The target was a DUF6504 domain-containing protein from an unclassified Austwickia, or possibly one domain of it.

Target sequence: MRCMNEPIAVVLDEDVPVAFTWRGRSYVVREVLDHWRERRAWWRTALEAGDLVAEDLEERVWRVAASPGRALATGVYDLGRSRAWRLVRIAD

Starting nanobody (VHH), numbered sequentially along the chain: QVQLQESGGGLVQPGGSLRLSCAASGSTSGIILMGWYRQDPGKGRELVALIFSDGPTYYAGSVKGRFTISRDNAKNTVYLEMSSLKPEDTAVYYCNAIQEAGGGPYPEFWGQGTQVTVSS

A model of the two together, with the target as the first chain:
Amino acid sequence: MRCMNEPIAVVLDEDVPVAFTWRGRSYVVREVLDHWRERRAWWRTALEAGDLVAEDLEERVWRVAASPGRALATGVYDLGRSRAWRLVRIAD
Amino acid sequence: QVQLQESGGGLVQPGGSLRLSCAASGSTSGIILMGWYRQDPGKGRELVALIFSDGPTYYAGSVKGRFTISRDNAKNTVYLEMSSLKPEDTAVYYCNAIQEAGGGPYPEFWGQGTQVTVSS
Repeated sequence: MRCMNEPIAVVLDEDVPVAFTWRGRSYVVREVLDHWRERRAWWRTALEAGDLVAEDLEERVWRVAASPGRALATGVYDLGRSRAWRLVRIAD
Repeated sequence: QVQLQESGGGLVQPGGSLRLSCAASGSTSGIILMGWYRQDPGKGRELVALIFSDGPTYYAGSVKGRFTISRDNAKNTVYLEMSSLKPEDTAVYYCNAIQEAGGGPYPEFWGQGTQVTVSS
């Protein structure tokens, strides 16, 4: 998985990603593979100093198989949401 | 700025049909995703249908097989053809568009909504 930190827009159906846009392309979500919560690494130092609560730094991550437009081949993308949606990782 | 104007809503009996239109105007280049949402009183907006700029479509399960989304690129207009309408389809229908912004936030635009009422 290759790490990213790029803005995306995500379309939800009943709180589940069904599409997203990245670098001017629209992606169809073919399958939701997994979803979980992640804590950002830098928050661990701030939390230990007592500055933040863990939920302020929590990010919901959706791992999806998706393809751009009409393409048949799918890639694996990790879509993260905190205050905004970001592309977090891409499978190589 | 993108401006979205919905039309075609109204009162219809169960089993009836309506065609909604959403005309996009203003600086419409770079629109990459358009869709229809609907909102019941006191609830959040729910996705109804999407159309991608390169052709694919998506439908919520509750409308699949009854609703069809389409686009006329020459008119910058998206349509929602609704058939076999049910009372539970009663809602305000909103058009939505997402525009590519060259690496920044993706601007999102909404119409003012059009009322669809299905009553026996």

Nothing here was measured: all structures and effects on binding are computational predictions.

The first variant was F52→R/G104→T. Binder F52, in CDR2, lay against target strand residues A19, S26, Y27 and V28, while G104 in CDR3 only grazed target P7. The pair yielded a binder predicted to grip much less firmly than the starting design, which remained the incumbent, the best design so far. The variant could not be placed reliably on the target. A flexible, charged arginine is plausibly a poor replacement for a flat ring on this uncharged patch, although the threonine may have contributed.

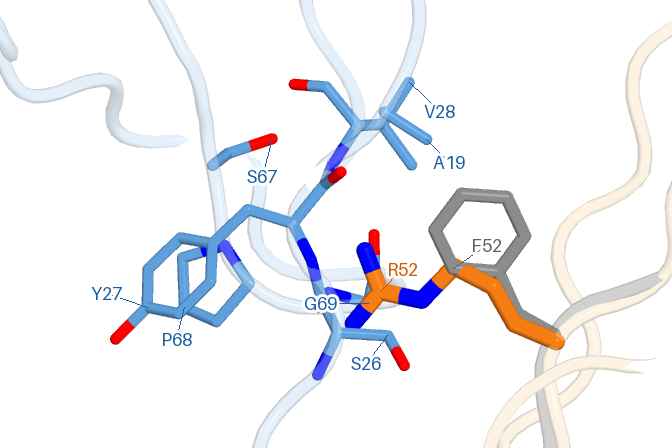
F52→R laid onto the earlier design's pose near target A19, S26, Y27 and V28, with the old side chain gray, the new one orange and target residues blue. The close-ups each come from a single predicted structure, whose polar contacts are dashed; the description keeps to bonds found in a majority of the models.

Next came I32→F/P56→T. Binder I32, in CDR1, rested on target T21 and made a backbone hydrogen bond to S26, and P56 in CDR2 sat against the target loop at G69 and R70. The predicted change in binding was a decrease, and the binding geometry was uncertain. The ring may have been too bulky beside T21, or losing proline may have loosened CDR2.

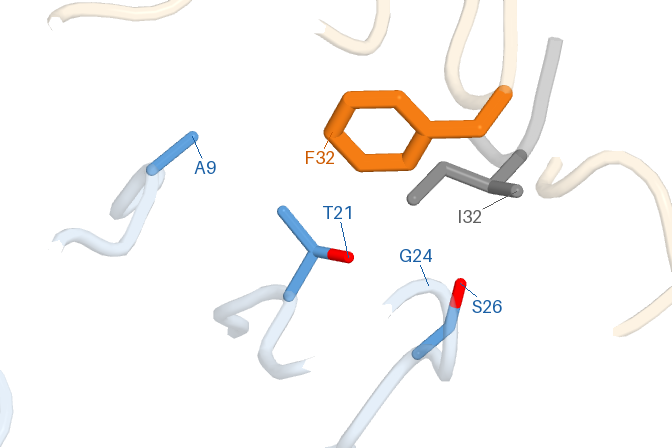
I32→F near target A9, T21, G24 and S26.

G103→P/Y106→F changed CDR3. Binder G103 brushed target P7, while Y106 covered target I8, A9 and T21 and hydrogen-bonded to the backbone of R23. According to the model, this likely enhanced binding, and the variant became the incumbent. P103 still only brushed P7. F106, lacking the hydroxyl, gave up the hydrogen bond and lay on P7, I8 and A9. Elsewhere, binder D54 gained a hydrogen bond to the target's S26 backbone as I32 lost its bond to that residue, framework L47 shifted from target V11 to D13, and F52 traded Y27 for T21. Phenylalanine may suit this nonpolar patch and proline may stiffen the loop, but neither was tested alone.

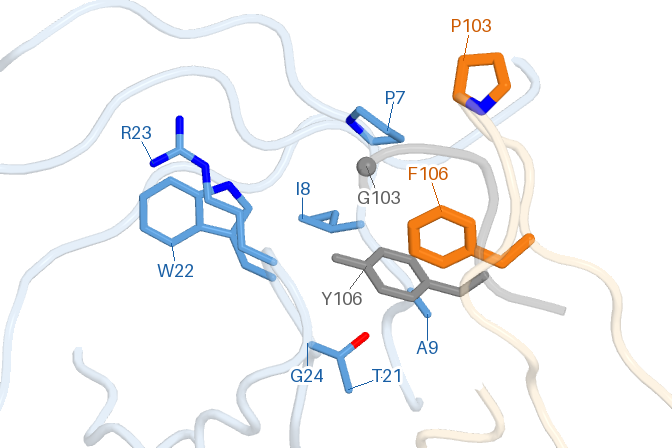
Y106→F and G103→P near target P7, I8, A9, T21 and R23.

In I32→T/Y58→V, the outgoing isoleucine had touched target T21. Binder Y58, in CDR2, had hydrogen-bonded to target D13 and packed against both D13 and V18. Compared with the incumbent, the variant showed a large loss of predicted affinity, with no dependable bound structure. Valine has neither tyrosine's reach nor its hydroxyl, so losing the link to D13 is a reasonable explanation, alongside the smaller nonpolar surface at position 32.

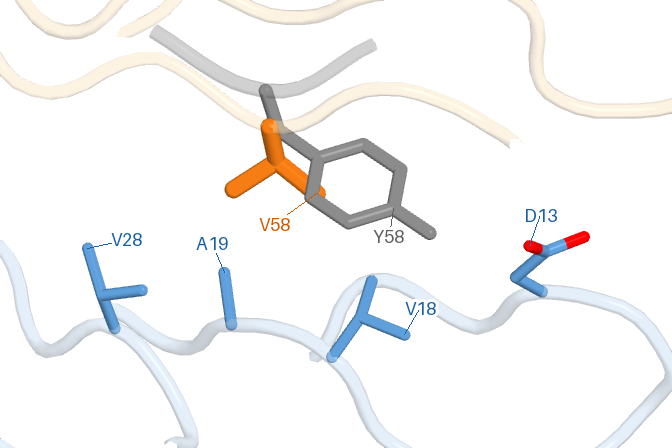
Y58→V near target D13, V18, A19 and V28.

I32→N/P103→M replaced the binder's isoleucine on target T21 and the proline that skimmed target P7. The resulting binder was expected to hold less firmly than the incumbent. N32 left T21 and only grazed G24, while M103 made marginal contact with P7 and R86. Binder E100 picked up packing and a hydrogen bond at T21, and L47 regained target V11, but D54 lost its packing on S26 and its bond to that residue's backbone. The new contacts apparently did not compensate for these losses, or perhaps for a more flexible CDR3.

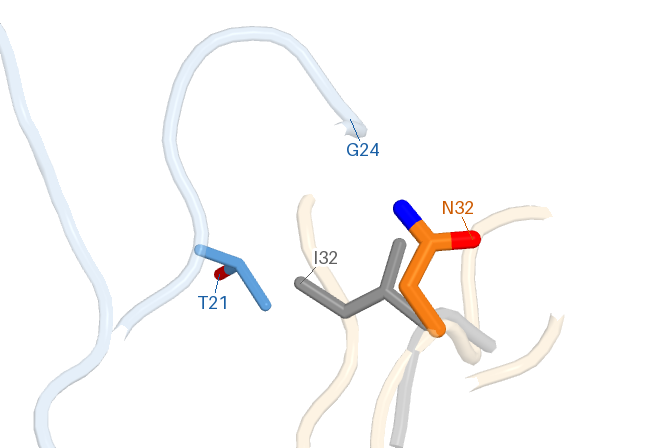
I32→N near target T21 and G24.

P56→V/I98→E followed. Binder P56 touched target G69, and I98 in CDR3 packed against target A9. Computed binding decreased sharply, and the model found no convincing arrangement for the complex. Glutamate would put a charge against alanine's methyl group, with nothing there to repay the cost of shedding water. That made I98→E the more natural suspect, though this pair alone could not establish it.

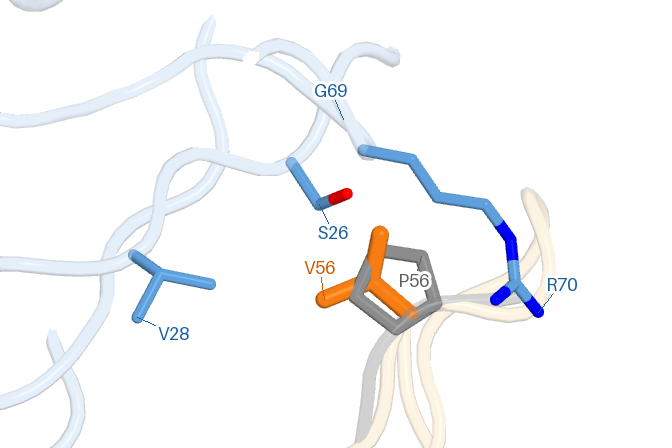
P56→V near target S26, V28, G69 and R70.

L33→A/Y58→R altered a CDR1 leucine that scarcely reached target V11 and the tyrosine lying on target D13 and V18. The model indicated that binding was likely much diminished, leaving the orientation unresolved. Arginine near an aspartate looks attractive on paper, but a salt bridge needs the right geometry, and the ring's packing would be lost. Shortening L33 might also have weakened the binder's own support for CDR1.

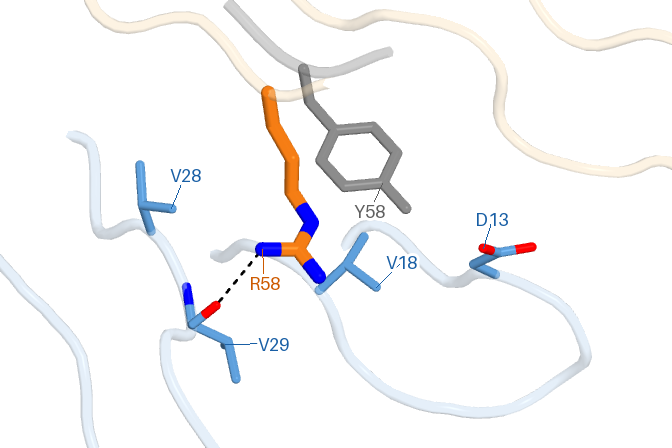
Y58→R near target D13, V18, V28 and V29.

F52→V/D54→N made two changes in CDR2. In the incumbent, F52 covered target A19, T21 and S26, and D54 packed on S26 while hydrogen-bonding to its side chain and backbone. The variant showed a steep loss of modelled affinity and had no trustworthy placement. Valine is hydrophobic but probably too short to span the surface the ring covered. Asparagine keeps aspartate's shape but swaps an acceptor for a donor, which could have disrupted the bonds to S26.

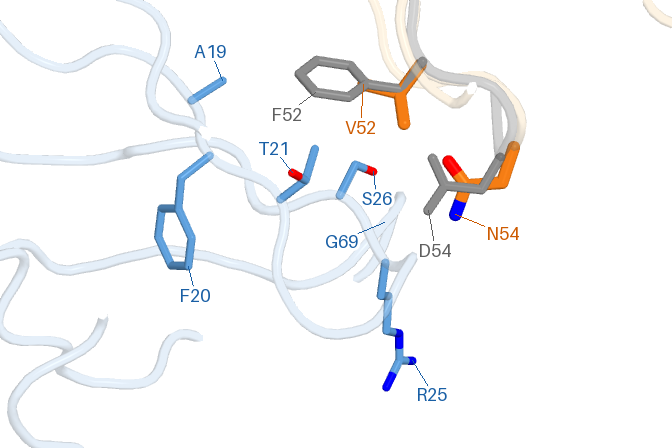
F52→V and D54→N laid onto the earlier design's pose near target A19, T21, S26 and G69.

I32→N/F106→W changed the binder residues resting on target T21 and on target P7, I8 and A9, respectively. This gave a far weaker predicted grip, with contacts too uncertain to interpret. I32→N had fared less badly when paired with P103→M, which suggested that tryptophan's larger ring system was hard to fit at position 106.

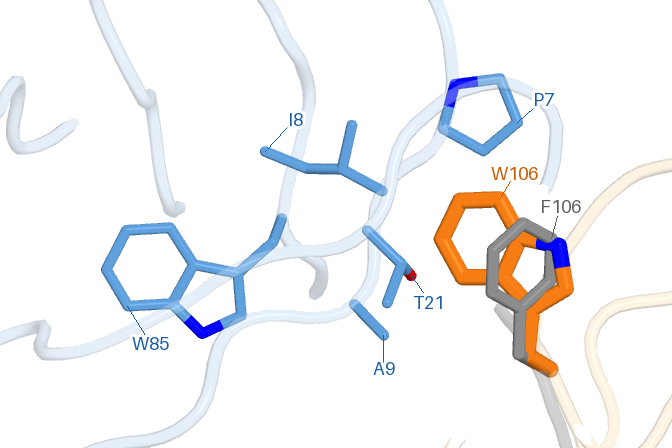
F106→W laid onto the earlier design's pose near target P7, I8, A9 and T21.

P56→A/Y58→K removed the binder's proline beside target G69 and its tyrosine against target D13 and V18. The predicted change was a large decrease in binding, and no reliable complex emerged. Lysine could in principle pair with D13, but its flexible chain probably could not reproduce a rigid ring that both packs and positions a hydroxyl. Alanine's share of the loss was unknown.

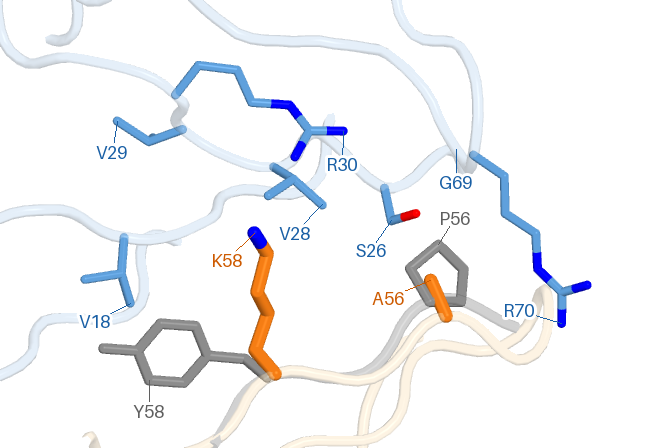
Y58→K and P56→A laid onto the earlier design's pose near target V18, V28, G69 and R70.

Y58→R/E100→Q again replaced the tyrosine on target D13 and V18, together with a CDR3 glutamate that hydrogen-bonded to the backbone of target G24. By the model's estimate, binding was likely far weaker, and the binder's position was ill-defined. Glutamine can still hydrogen-bond to a backbone, so the recurring loss of Y58 seemed the likelier cause.

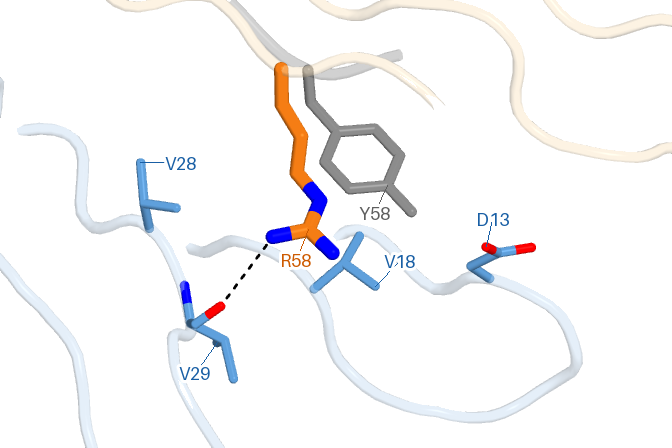
Y58→R near target D13, V18, V28 and V29.

In D54→L/F106→W, the binder's aspartate had been hydrogen-bonded to target S26, and its phenylalanine had covered target P7, I8 and A9. Predicted affinity fell far below the incumbent's, without a credible docking geometry. Leucine's side chain cannot make those hydrogen bonds, and tryptophan was again a candidate for crowding. Either could have been enough.

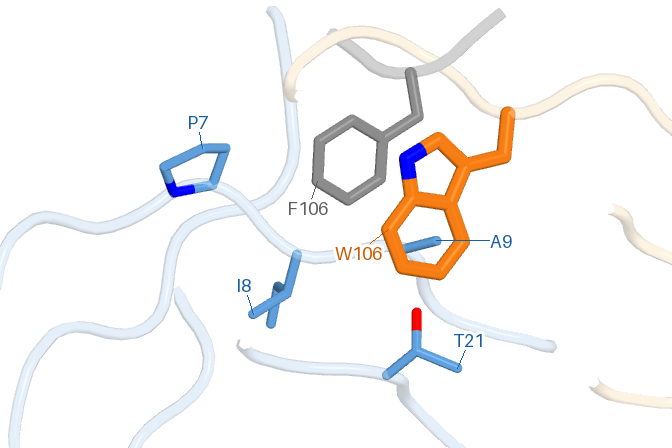
F106→W near target P7, I8, A9 and T21.

P56→V/E100→N exchanged the proline on target G69 and the glutamate bonded to target G24. The binder was predicted to grip about as firmly as the incumbent, which was kept. V56 preserved the G69 contact, whereas the shorter N100 made no lasting contact with the target. Binder L47 moved from target D13 to V11, and D54 lost its packing on S26. Neither the proline nor the glutamate's hydrogen bond appeared essential, which strengthened the case against I98→E in the earlier pair with P56→V.

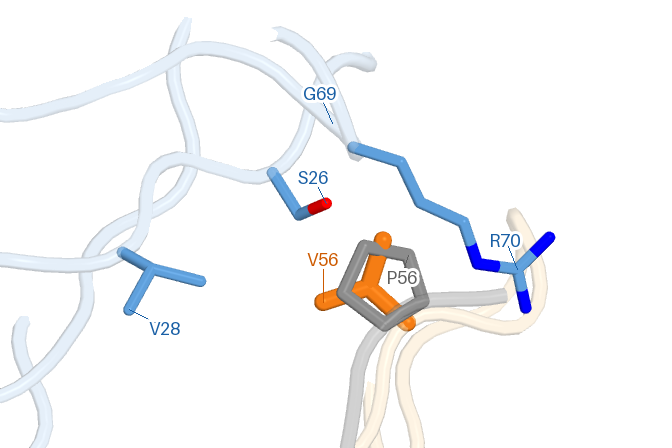
P56→V near target S26, V28, G69 and R70.

D54→R/F106→G reversed the charge of the binder residue bonded to target S26 and removed the ring lying on target P7, I8 and A9. The computed effect was a large drop in binding, with no clear bound arrangement. Glycine would leave the nonpolar patch uncovered, and arginine would bring a long, positive side chain near a target surface that already carries R25 and R70. The two effects could not be separated.

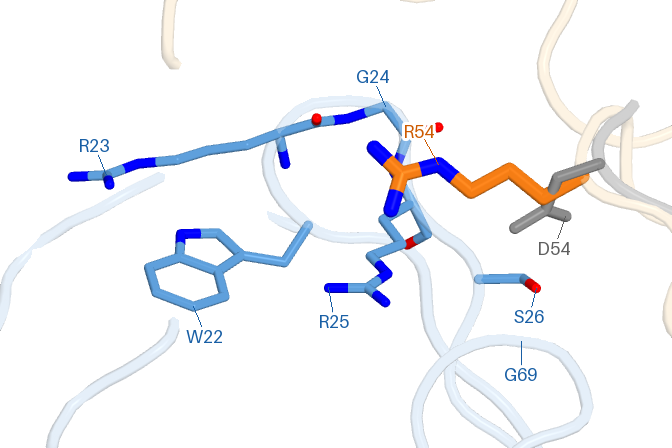
D54→R laid onto the earlier design's pose near target G24, R25, S26 and G69.

I32→K/P103→W replaced the isoleucine against target T21 and the proline at the fringe of target P7. The model suggested that this likely cut binding severely, and it could not settle on a placement. A charge may be unwelcome at the small packing site on T21, and a bulky tryptophan in place of proline could have reshaped CDR3.

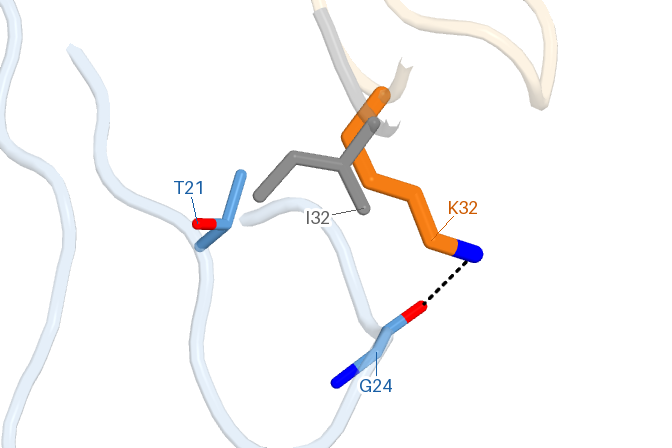
I32→K near target T21 and G24.

P56→Y/E100→W put aromatic side chains where the binder had touched target G69 and hydrogen-bonded to target G24. The variant showed a large gain in predicted affinity and became the incumbent, retaining P103 and F106. Y56 spread across target V28, R30, G69 and R70 and hydrogen-bonded to R30, while W100 lay against R23 and G24.

Binder I32 added contact with G24 and recovered its backbone bond to S26, and L33 reached T21. In exchange, L47 left target D13, F52 left T21, and D54 lost its bond to the S26 backbone. Aromatic rings pack well against arginine side chains and the exposed backbone at glycine, which probably explains why larger residues suited these loops. How the gain divided between the two substitutions was not established.

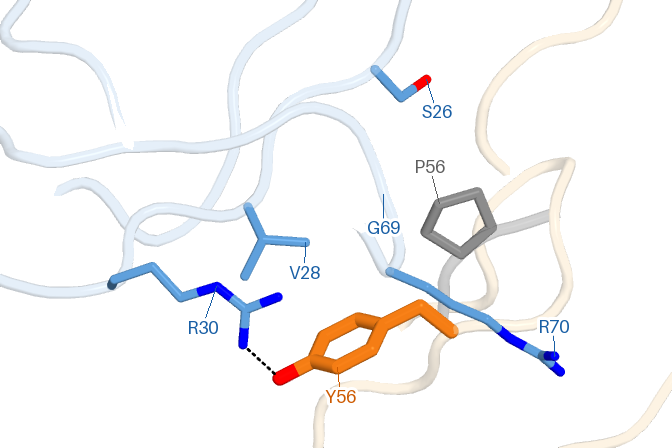
P56→Y near target V28, R30, G69 and R70.

Y58→R/I98→Y was made on this new background, where Y58 still bonded to target D13 and packed on D13 and V18, and I98 touched target A9. It yielded a binder expected to hold much less firmly. R58 did not pair with D13 at all, instead packing on V18 and hydrogen-bonding to the backbones of V18 and V29. Y98 contacted A9 and V11, while binder F106 lost target T21 and W22. Abandoning D13 and disturbing the CDR3 packing plausibly outweighed the new contacts.

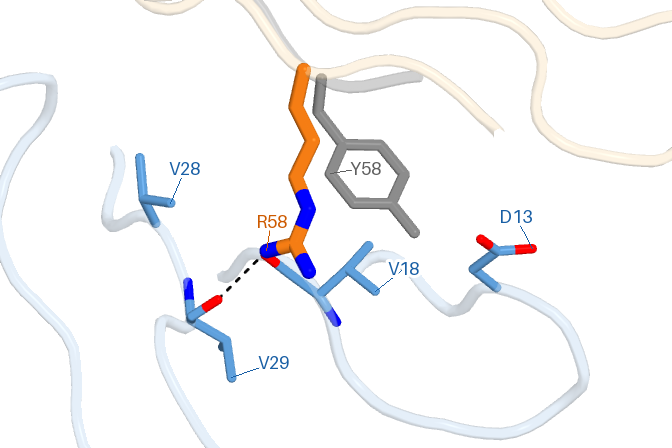
Y58→R near target D13, V18, V28 and V29.

F52→Y/I98→Y added a hydroxyl to the ring covering target A19, S26, Y27 and V28, and enlarged the isoleucine on target A9. Predicted binding decreased greatly relative to the incumbent. Y52 kept A19 and S26 and hydrogen-bonded to the backbone of Y27, but no longer packed on Y27 or V28. Y98 stayed on A9, while binder L33 lost target T21 and F106 lost W22. F106 pulled away from W22 in both variants containing Y98, hinting that tyrosine crowded CDR3, though the new hydroxyl at position 52 may also have been costly.

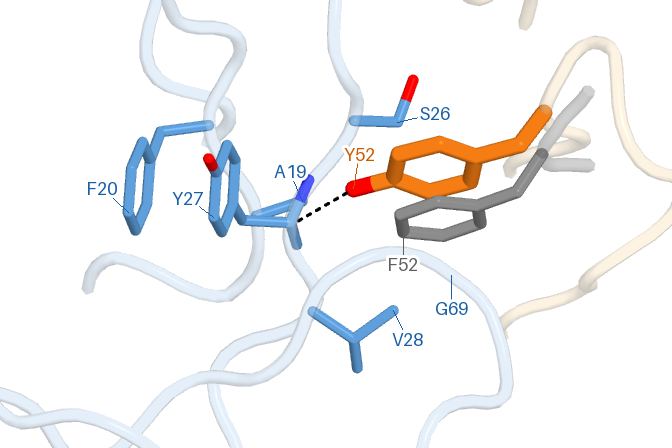
F52→Y near target A19, S26, Y27 and V28.

The best design overall carried P56→Y/E100→W/G103→P/Y106→F. It was predicted to bind far better than the start, with moderate confidence in its modelled interface.

Final sequence: QVQLQESGGGLVQPGGSLRLSCAASGSTSGIILMGWYRQDPGKGRELVALIFSDGYTYYAGSVKGRFTISRDNAKNTVYLEMSSLKPEDTAVYYCNAIQWAGPGPFPEFWGQGTQVTVSS

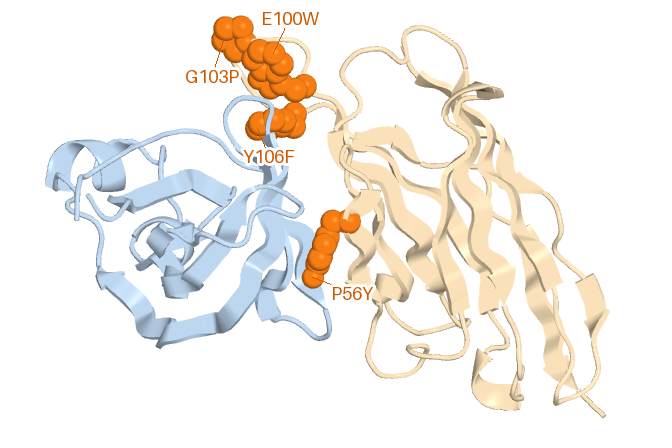
The whole final complex, with the target pale blue, the binder pale orange and the side chains that differ from the start as orange spheres.

For this target, the predictions favor a closely fitted, mostly nonpolar and aromatic surface across the strands. That means binder F52 over target A19 and S26 to V28, Y58 on V18 with a hydrogen bond to D13, and F106 on I8, A9, T21 and W22. Medium-sized aliphatic residues fill in around them: binder I32 and L33 on target T21, I98 on A9, and L47 and L50 on V11. At the arginine-bearing edges, the predictions favor large aromatics, with binder Y56 against target R30, G69 and R70 and W100 against R23 and G24. Binder position 54 appears to suit a short, hydrogen-bonding aspartate, which ended up against target G69 and R70, and proline at 103 may help through loop shape.

The predictions argue against replacing binder F52 or Y58, even with a positive residue that might seem to complement target D13. They also disfavor polar, charged or bulkier residues at binder positions 32 and 98, leucine, asparagine or arginine at 54, and tryptophan or glycine at 106. Because every substitution came in a pair, these preferences are inferences, best supported where the same position fared similarly with different partners.